Student: A lone phenylalanine on a loop stands out at this site on bacterial 2-C-methyl-D-erythritol 4-phosphate cytidylyltransferase, the target of our helical minibinder.

The target is: MAVFKNGEKLWAVVPAAGQGRRVGGAVPKQYLEIAGIPILTHSLNRLAAVQQVDAIFVGISETDRHWQRLPLPHGMQVASYTGGQSRGETVWLGLQALQEYASADDWVLVHDAARPCVQVEDIDALISAVVPSFEGGLLAVPITDTIKIANQDSTAKQTIDRRMLWGAQTPQLFRYSVLCTALQAVAHDLESISDESAAVEKLGLNPLIVQSAEGNIKITNSKDLRLAEFFLGKQS

The starting binder is: GVMEKIRELKEILENNTFGKEDIPQLKKDIKEVFEFNMSDDFKKFSDEDKEIVVYVLFKIAQILQELQQ

Predicted complex (target, then binder):
Amino acid sequence: MAVFKNGEKLWAVVPAAGQGRRVGGAVPKQYLEIAGIPILTHSLNRLAAVQQVDAIFVGISETDRHWQRLPLPHGMQVASYTGGQSRGETVWLGLQALQEYASADDWVLVHDAARPCVQVEDIDALISAVVPSFEGGLLAVPITDTIKIANQDSTAKQTIDRRMLWGAQTPQLFRYSVLCTALQAVAHDLESISDESAAVEKLGLNPLIVQSAEGNIKITNSKDLRLAEFFLGKQS
Amino acid sequence: GVMEKIRELKEILENNTFGKEDIPQLKKDIKEVFEFNMSDDFKKFSDEDKEIVVYVLFKIAQILQELQQ
């Protein structure tokens, strides 16, 4: 199945420089294990299973002490680079690390280290939907609960029409040139952008929304570990 | 051809002041420059021409960011 017709490469970028301890004590959360395998390794295995991915670049903390022992996907070229002080800066630094390798029309697939359950089929669907255009795209899920705007006193102020609302996830997929342009334009304020698609929207582009399957959760607390283990068990 | 038009756009971007009424045209312009930047024809151009194209992309993006604050 040849999605790319002109030899374009697909580079995965995984920001993993965070030192968040909220989930597990002394070890950064991406190095905690689910079923004996680090969360980051699960995420890398999912990316490595995508046929079009040519290499993975992982942004790690300057003080990272865990990367060297991390199990890596078999048969995939994986490299690390030093990340920044925020997720956005780490992604931007990854694009700079790609400068020697990437052509303007290559693709960049950005994926959160803490989303180990993403389905390869959903990544395939994202690639297929996005490749015909310059807009890029992202995995997302529809908002199913009624959404309320609250007053500061915790009373409901207003109900928002949720029919057009989506929760953004990763992977997100963009042409290298587009993503570089978007992030460079906001380089002074990378902490203010919530994700790569938000930066691309500022260029006047409209990234495609591609629905992801149940289970593409981001691990942010200990309850998420058990839920991720459930989803990983169902998929194996 | 296309590079002459891009050089003209560079001059316009450098020598003019832009307002919110210019946003639709600037969005059209950046899209067209992206299309050229990603084309097979672009690969045949000199490094100097390629640098001009990248500069124009970033300049339009910067202007759009400033206008949409």

Tutor: Every structure and binding effect here is predicted, not measured. Each mutant is made from, and compared with, the best binder so far, called the reference.

Student: Binder Phe34, on helix 2, rests against target Val178, Thr181 and Leu203, while Asp40, on helix 3, grazes target Asn6. Do tyrosine in place of Phe34 and isoleucine in place of Asp40 weaken predicted binding?

Tutor: Yes, greatly, and no reliable pose emerges. The added hydroxyl may suit that mostly nonpolar patch poorly, but either mutation could be responsible.

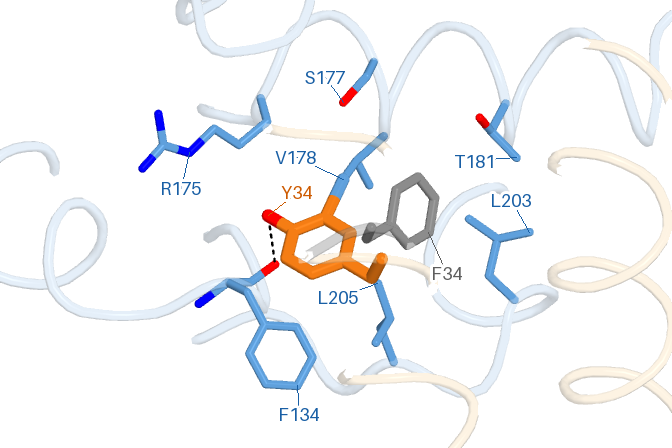
Tyrosine in place of Phe34 near target Val178, Thr181 and Leu203, with the old side chain gray, the new one orange and target residues blue. Only one of the repeated predictions is pictured each time, with dashes for its possible hydrogen bonds; the text counts only contacts that most of the models share.

Student: Binder Lys27, on helix 2, lies against target Gly204. How does arginine in place of Lys27 compare in predicted affinity?

Tutor: It falls far short of the reference, with no dependable pose. The positive charge is kept, and the contacts do not explain the loss.

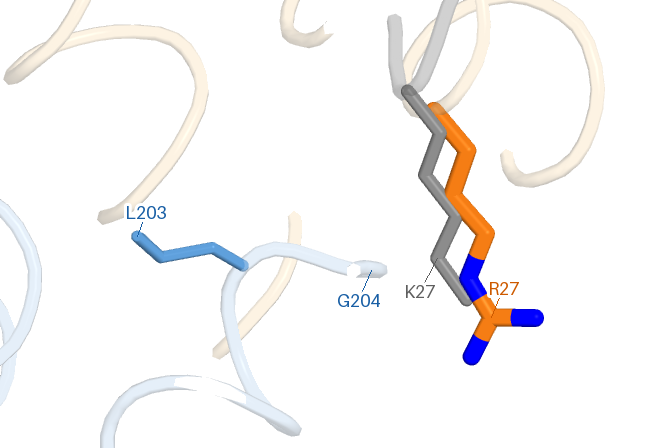
Arginine in place of Lys27, beside target Leu203 and Gly204.

Student: On helix 2, Lys31 touches target Leu205 and Asn37 hydrogen-bonds to target Ser177. Would you expect phenylalanine in place of Lys31, with arginine in place of Asn37, to help engagement?

Tutor: No, they should hinder it severely, and the binder's placement becomes uncertain. Added bulk or a broken hydrogen bond might be the cause.

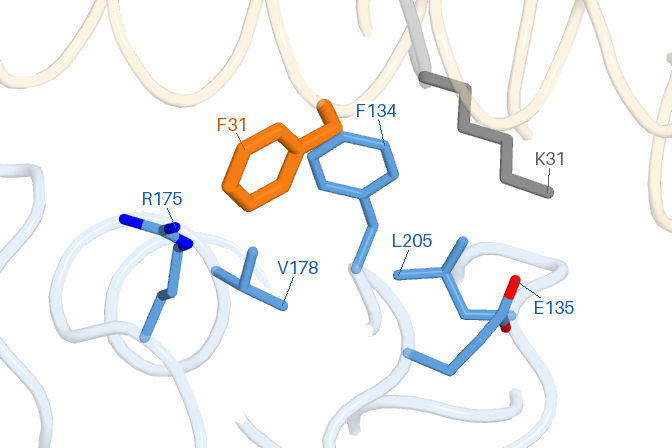
Phenylalanine in place of Lys31, near target Phe134 and Leu205.

Student: Binder Ala61, on helix 4, brushes target Thr181, Ala185 and Leu203, sharing part of Phe34's patch. Would tryptophan in place of Phe34 and glutamine in place of Ala61 hurt how the binder sticks?

Tutor: Yes, they are predicted to hurt badly, leaving no convincing pose. Both side chains grow, so they may crowd that shared surface.

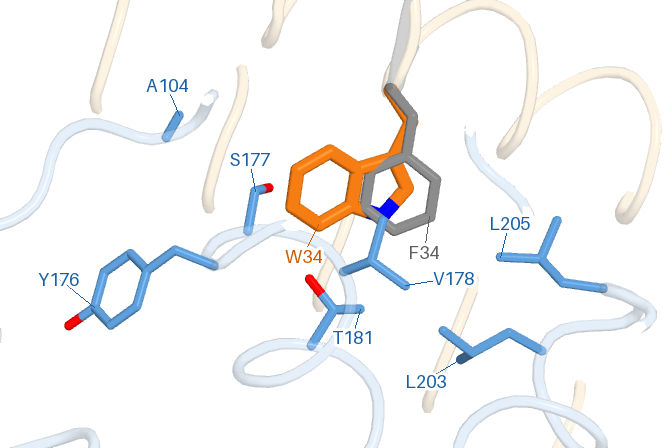
Tryptophan in place of Phe34, overlaid on the reference pose near target Val178, Thr181 and Leu203.

Student: Next to binder Phe34, Glu35 leans on that loop phenylalanine, target Phe134. Do threonine in place of Phe34 and leucine in place of Glu35 weaken binding?

Tutor: No, predicted binding is about unchanged, so the reference stays. The pose shifts: Thr34 meets target Phe134, Ser177 and Val178, and Leu35 meets target Ala104. Binder Lys27 trades target Gly204 for a salt bridge to Glu135 and a hydrogen bond to Asn206. That may compensate for binder Lys31 and Asn37 losing their partners.

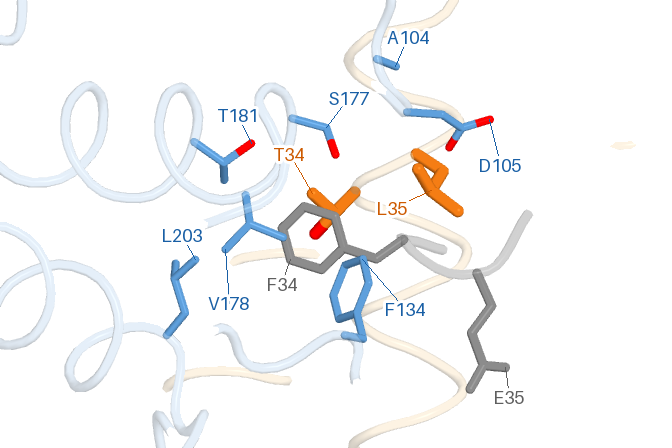
Threonine in place of Phe34 and leucine in place of Glu35, near target Ala104, Phe134, Ser177 and Val178.

Student: Binder Phe34 and Leu64, on helix 4, both contact target Leu203. How does the mutant with serine in place of Phe34 and phenylalanine in place of Leu64 compare?

Tutor: Its predicted affinity falls far below the reference's, and its pose is unresolved. Serine gives up nonpolar surface that a ring elsewhere may not restore.

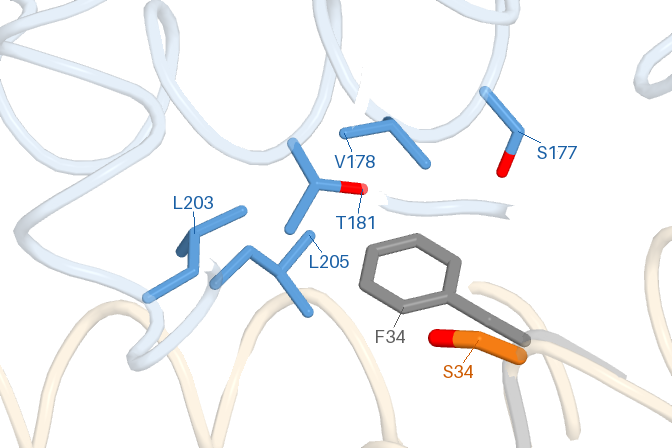
Serine in place of Phe34, overlaid on the reference pose near target Val178, Thr181 and Leu203.

Student: Binder Met38, on helix 2, lies against target Asp105, Phe134 and Arg175, whereas Ala61 only skims the target. Would you expect aspartate in place of Met38 and methionine in place of Ala61 to help?

Tutor: No, they should hinder engagement, and no trustworthy pose appears. Aspartate might repel target Asp105, though its effect is not isolated.

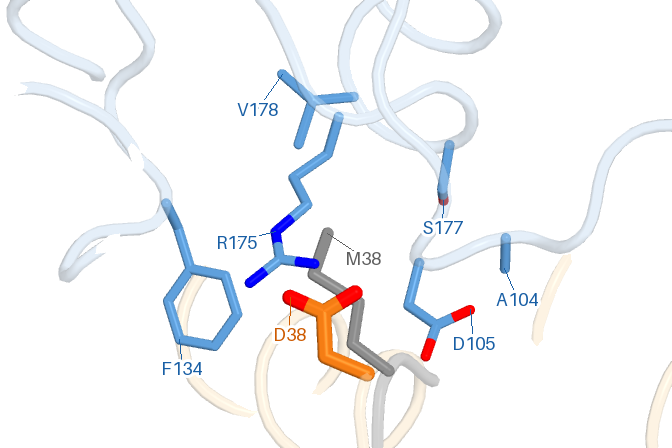
Aspartate in place of Met38, overlaid on the reference pose near target Asp105, Phe134 and Arg175.

Student: Binder Glu35 touches target Phe134, and Phe58, on helix 4, touches target Gln184. Would lysine in place of Glu35 and glutamine in place of Phe58 hurt binding?

Tutor: No, they are predicted to help greatly, and this mutant becomes the reference. Lys35 only grazes target Phe134, Gln58 keeps the contact with target Gln184, and Lys27 gains target Leu203. Glutamine may suit its polar neighbor better than a ring does, but the charge reversal could matter too.

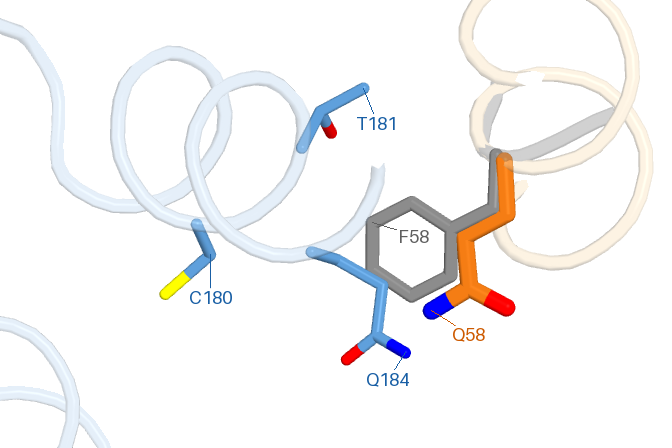
Glutamine in place of Phe58, near target Cys180, Thr181 and Gln184.

Student: Binder Lys31 now hydrogen-bonds to the backbone of target Gly204 besides touching Leu205. Lys43, on helix 3, forms a salt bridge with target Asp105. How do asparagine in place of Lys31 and glutamate in place of Lys43 compare?

Tutor: Predicted affinity falls far short of the reference, without a settled pose. Asparagine may lack the reach, and glutamate would face a like charge.

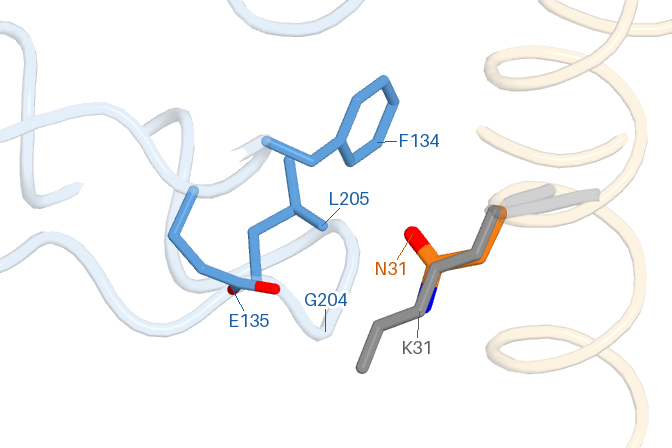
Asparagine in place of Lys31, overlaid on the reference pose near target Gly204 and Leu205.

Student: Binder Gln65, on helix 4, rests on target Val186. Would you expect phenylalanine in place of Gln65 to help engagement?

Tutor: Yes, it should help, and it joins the reference. The ring contacts target Ala182, Ala185, Val186, Lys202 and Leu203, although binder Phe34 loses a contact with target Phe134. The gain probably comes from covering a largely nonpolar patch that glutamine leaves open.

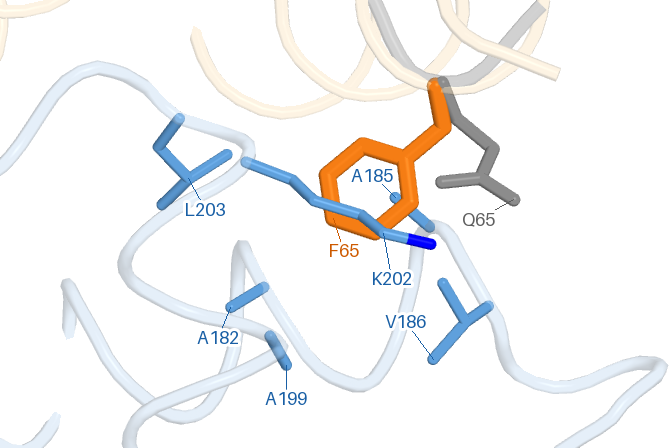
Phenylalanine in place of Gln65, among target Ala182, Ala185, Val186, Lys202 and Leu203.

Student: Binder Met38 still meets target Asp105, Phe134 and Arg175. Does arginine in place of Met38 make a weaker binder?

Tutor: Yes, far weaker in the prediction, with no credible pose. This spot has both charges nearby and may prefer a neutral, flexible side chain, which would fit the aspartate result too.

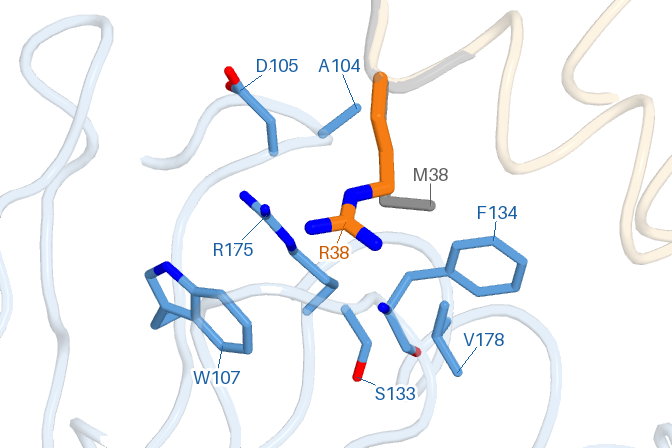
Arginine in place of Met38, overlaid on the reference pose near target Asp105, Phe134 and Arg175.

Student: Binder Asn37 hydrogen-bonds to target Ser177, and Leu57, on helix 4, skims target Ser177 and Thr181. How do glutamate in place of Asn37 and isoleucine in place of Leu57 compare?

Tutor: Predicted affinity closely matches the reference, so neither is kept. Glu37 retains the hydrogen bond and reaches target Ala104, while Ile57 settles against target Thr181. Elsewhere, binder Ile30 gains target Leu203, Gln58 hydrogen-bonds to target Gln184, and target Phe134 swaps binder Met38 for Phe34. Extra contacts evidently need not bring a gain.

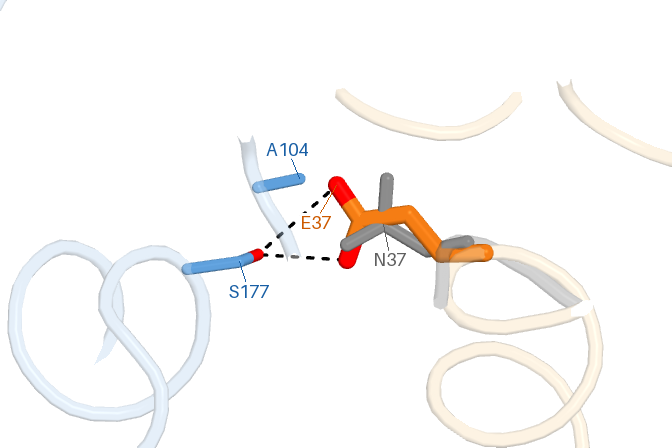
Glutamate in place of Asn37, near target Ala104 and Ser177.

Student: Binder Lys31 lies along target Phe134 and Leu205 and bonds to the Gly204 backbone. Would you expect valine in place of Lys31 to help?

Tutor: No, it should strongly hinder engagement, and the pose becomes doubtful. Valine lacks lysine's long stem and hydrogen-bonding tip, a combination phenylalanine and asparagine also miss, so both features probably matter.

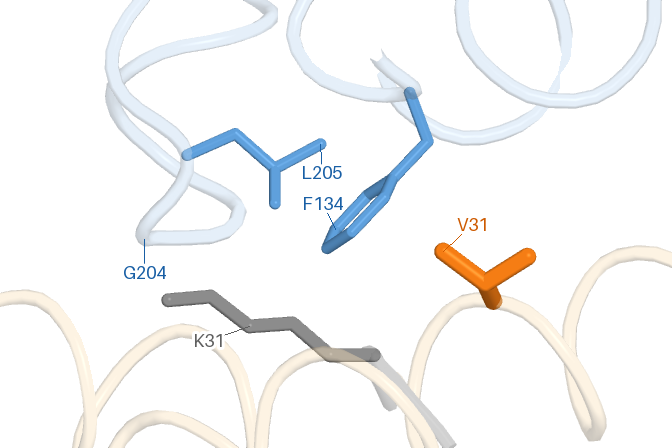
Valine in place of Lys31, near target Phe134, Gly204 and Leu205.

Student: Binder Lys27 contacts target Leu203 and Gly204, and Gln62, on helix 4, grazes target Ala185. Would arginine in place of Lys27 and aspartate in place of Gln62 hurt binding?

Tutor: No, they are predicted to help, and both enter the reference. Arg27 touches target Gly204, Asp62 still only grazes target Ala185, and Gln58 gains a hydrogen bond to the backbone of target Thr181. Arginine alone fares badly in the starting binder, so Asp62 or the intervening mutations may make the difference.

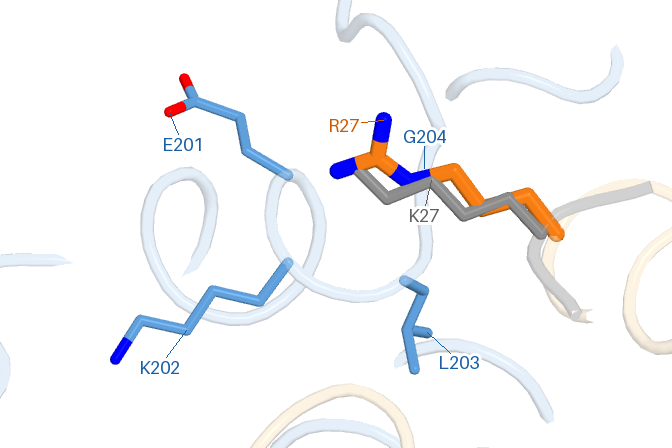
Arginine in place of Lys27, near target Lys202, Leu203 and Gly204.

Student: Binder Gln58 has that backbone bond and rests on target Gln184. Does threonine in place of Gln58 weaken binding?

Tutor: Yes, predicted binding is weaker. Thr58 loses the hydrogen bond and scarcely reaches target Gln184, probably because it is too short.

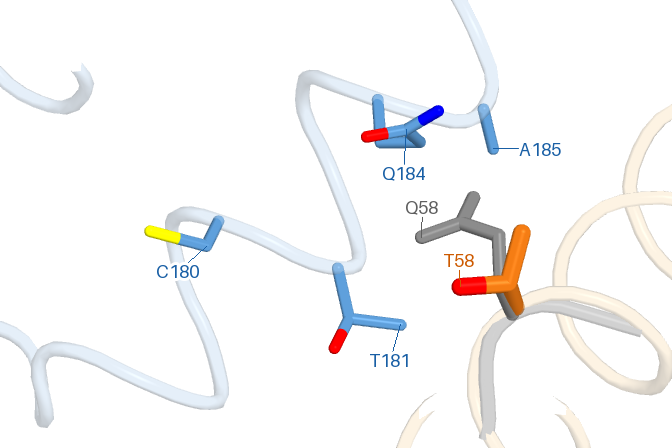
Threonine in place of Gln58, near target Thr181 and Gln184.

Student: Binder Phe34 covers target Ser177, Val178, Thr181 and Leu203, and Phe65 covers the patch around target Val186. How do serine in place of Phe34 and methionine in place of Phe65 compare?

Tutor: Computed affinity falls far below the reference's, with no clear pose. Removing both rings likely sacrifices too much packing, though their shares cannot be separated.

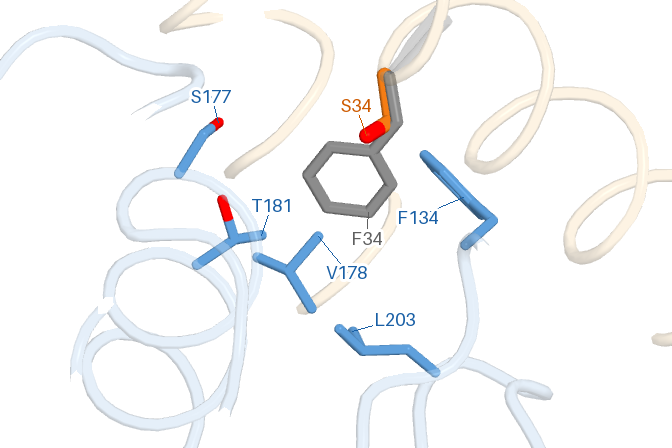
Serine in place of Phe34, overlaid on the reference pose near target Ser177, Val178, Thr181 and Leu203.

Student: With binder Leu57 skimming target Ser177 and Thr181, and Phe65 on its patch, would you expect arginine in place of Leu57 and proline in place of Phe65 to help?

Tutor: No, they should hinder engagement greatly. Arg57 hydrogen-bonds to target Thr181, and both it and Gln58 press against that residue. But Pro65 makes no lasting contact, and binder Asn37 and Met38 lose target Ser177 and Asp105, respectively. Proline removes the ring and may distort helix 4, though arginine could contribute.

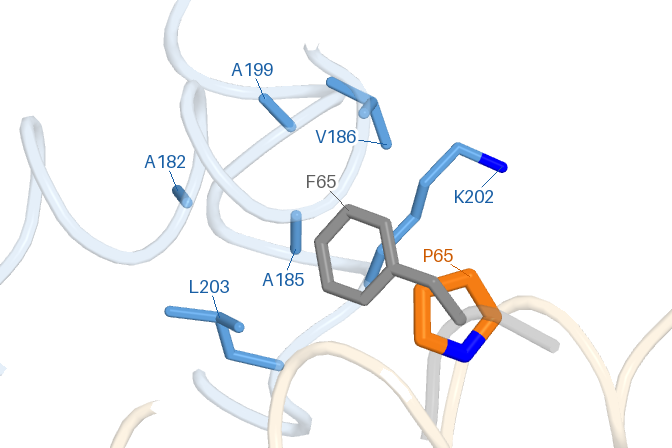
Proline in place of Phe65, near target Ala182, Val186 and Leu203.

Student: Binder Phe34 and Leu64 still share target Leu203. Would histidine in place of Phe34 and phenylalanine in place of Leu64 hurt how the binder sticks?

Tutor: Yes, they are predicted to hurt severely, and no firm pose results. Histidine may be too polar, or phenylalanine too bulky at position 64.

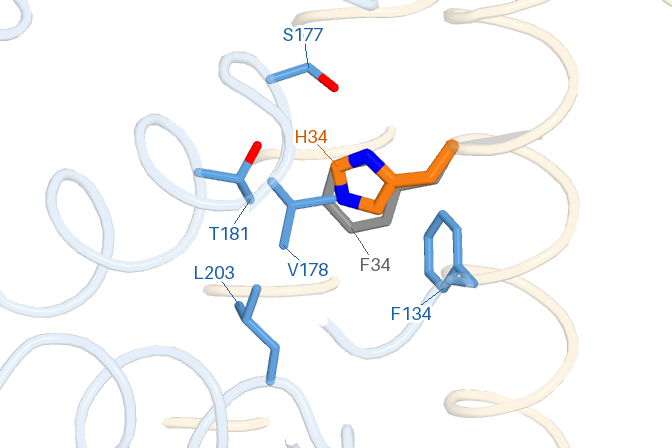
Histidine in place of Phe34, near target Val178, Thr181 and Leu203.

Student: Which binder ranks best overall?

Tutor: The one carrying Arg27, Lys35, Gln58, Asp62 and Phe65. It has a confidently modelled interface and is predicted to bind far better than the start.

Its sequence is: GVMEKIRELKEILENNTFGKEDIPQLRKDIKEVFKFNMSDDFKKFSDEDKEIVVYVLQKIADILFELQQ

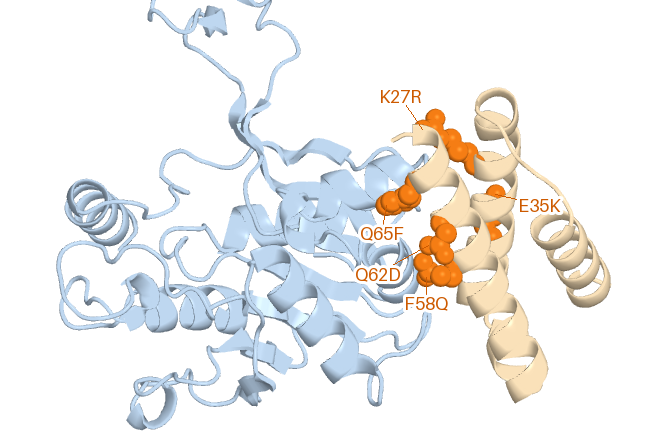
The whole final complex, with the target pale blue, the binder pale orange and side chains that differ from the start as orange spheres.

Student: What does this target want from a binder?

Tutor: The predictions favor nonpolar packing around target Leu203, supplied by binder Phe34, Leu64 and Phe65, with the clearest evidence for the ring at 65. They also favor lysine at 31, reaching the backbone of target Gly204, neutral methionine at 38 against target Phe134, and glutamine at 58, long enough to bond to target Thr181. The best design also keeps a hydrogen-bonding residue at 37 for target Ser177 and a positive charge at 43 for target Asp105.

They disfavor charge at binder position 38 and shortening at 31 or 58. On evidence from paired mutations only, they also disfavor proline at 65, phenylalanine at 64, glutamate at 43 and replacing Phe34, where only threonine, alongside Leu35 and in a shifted pose, breaks even.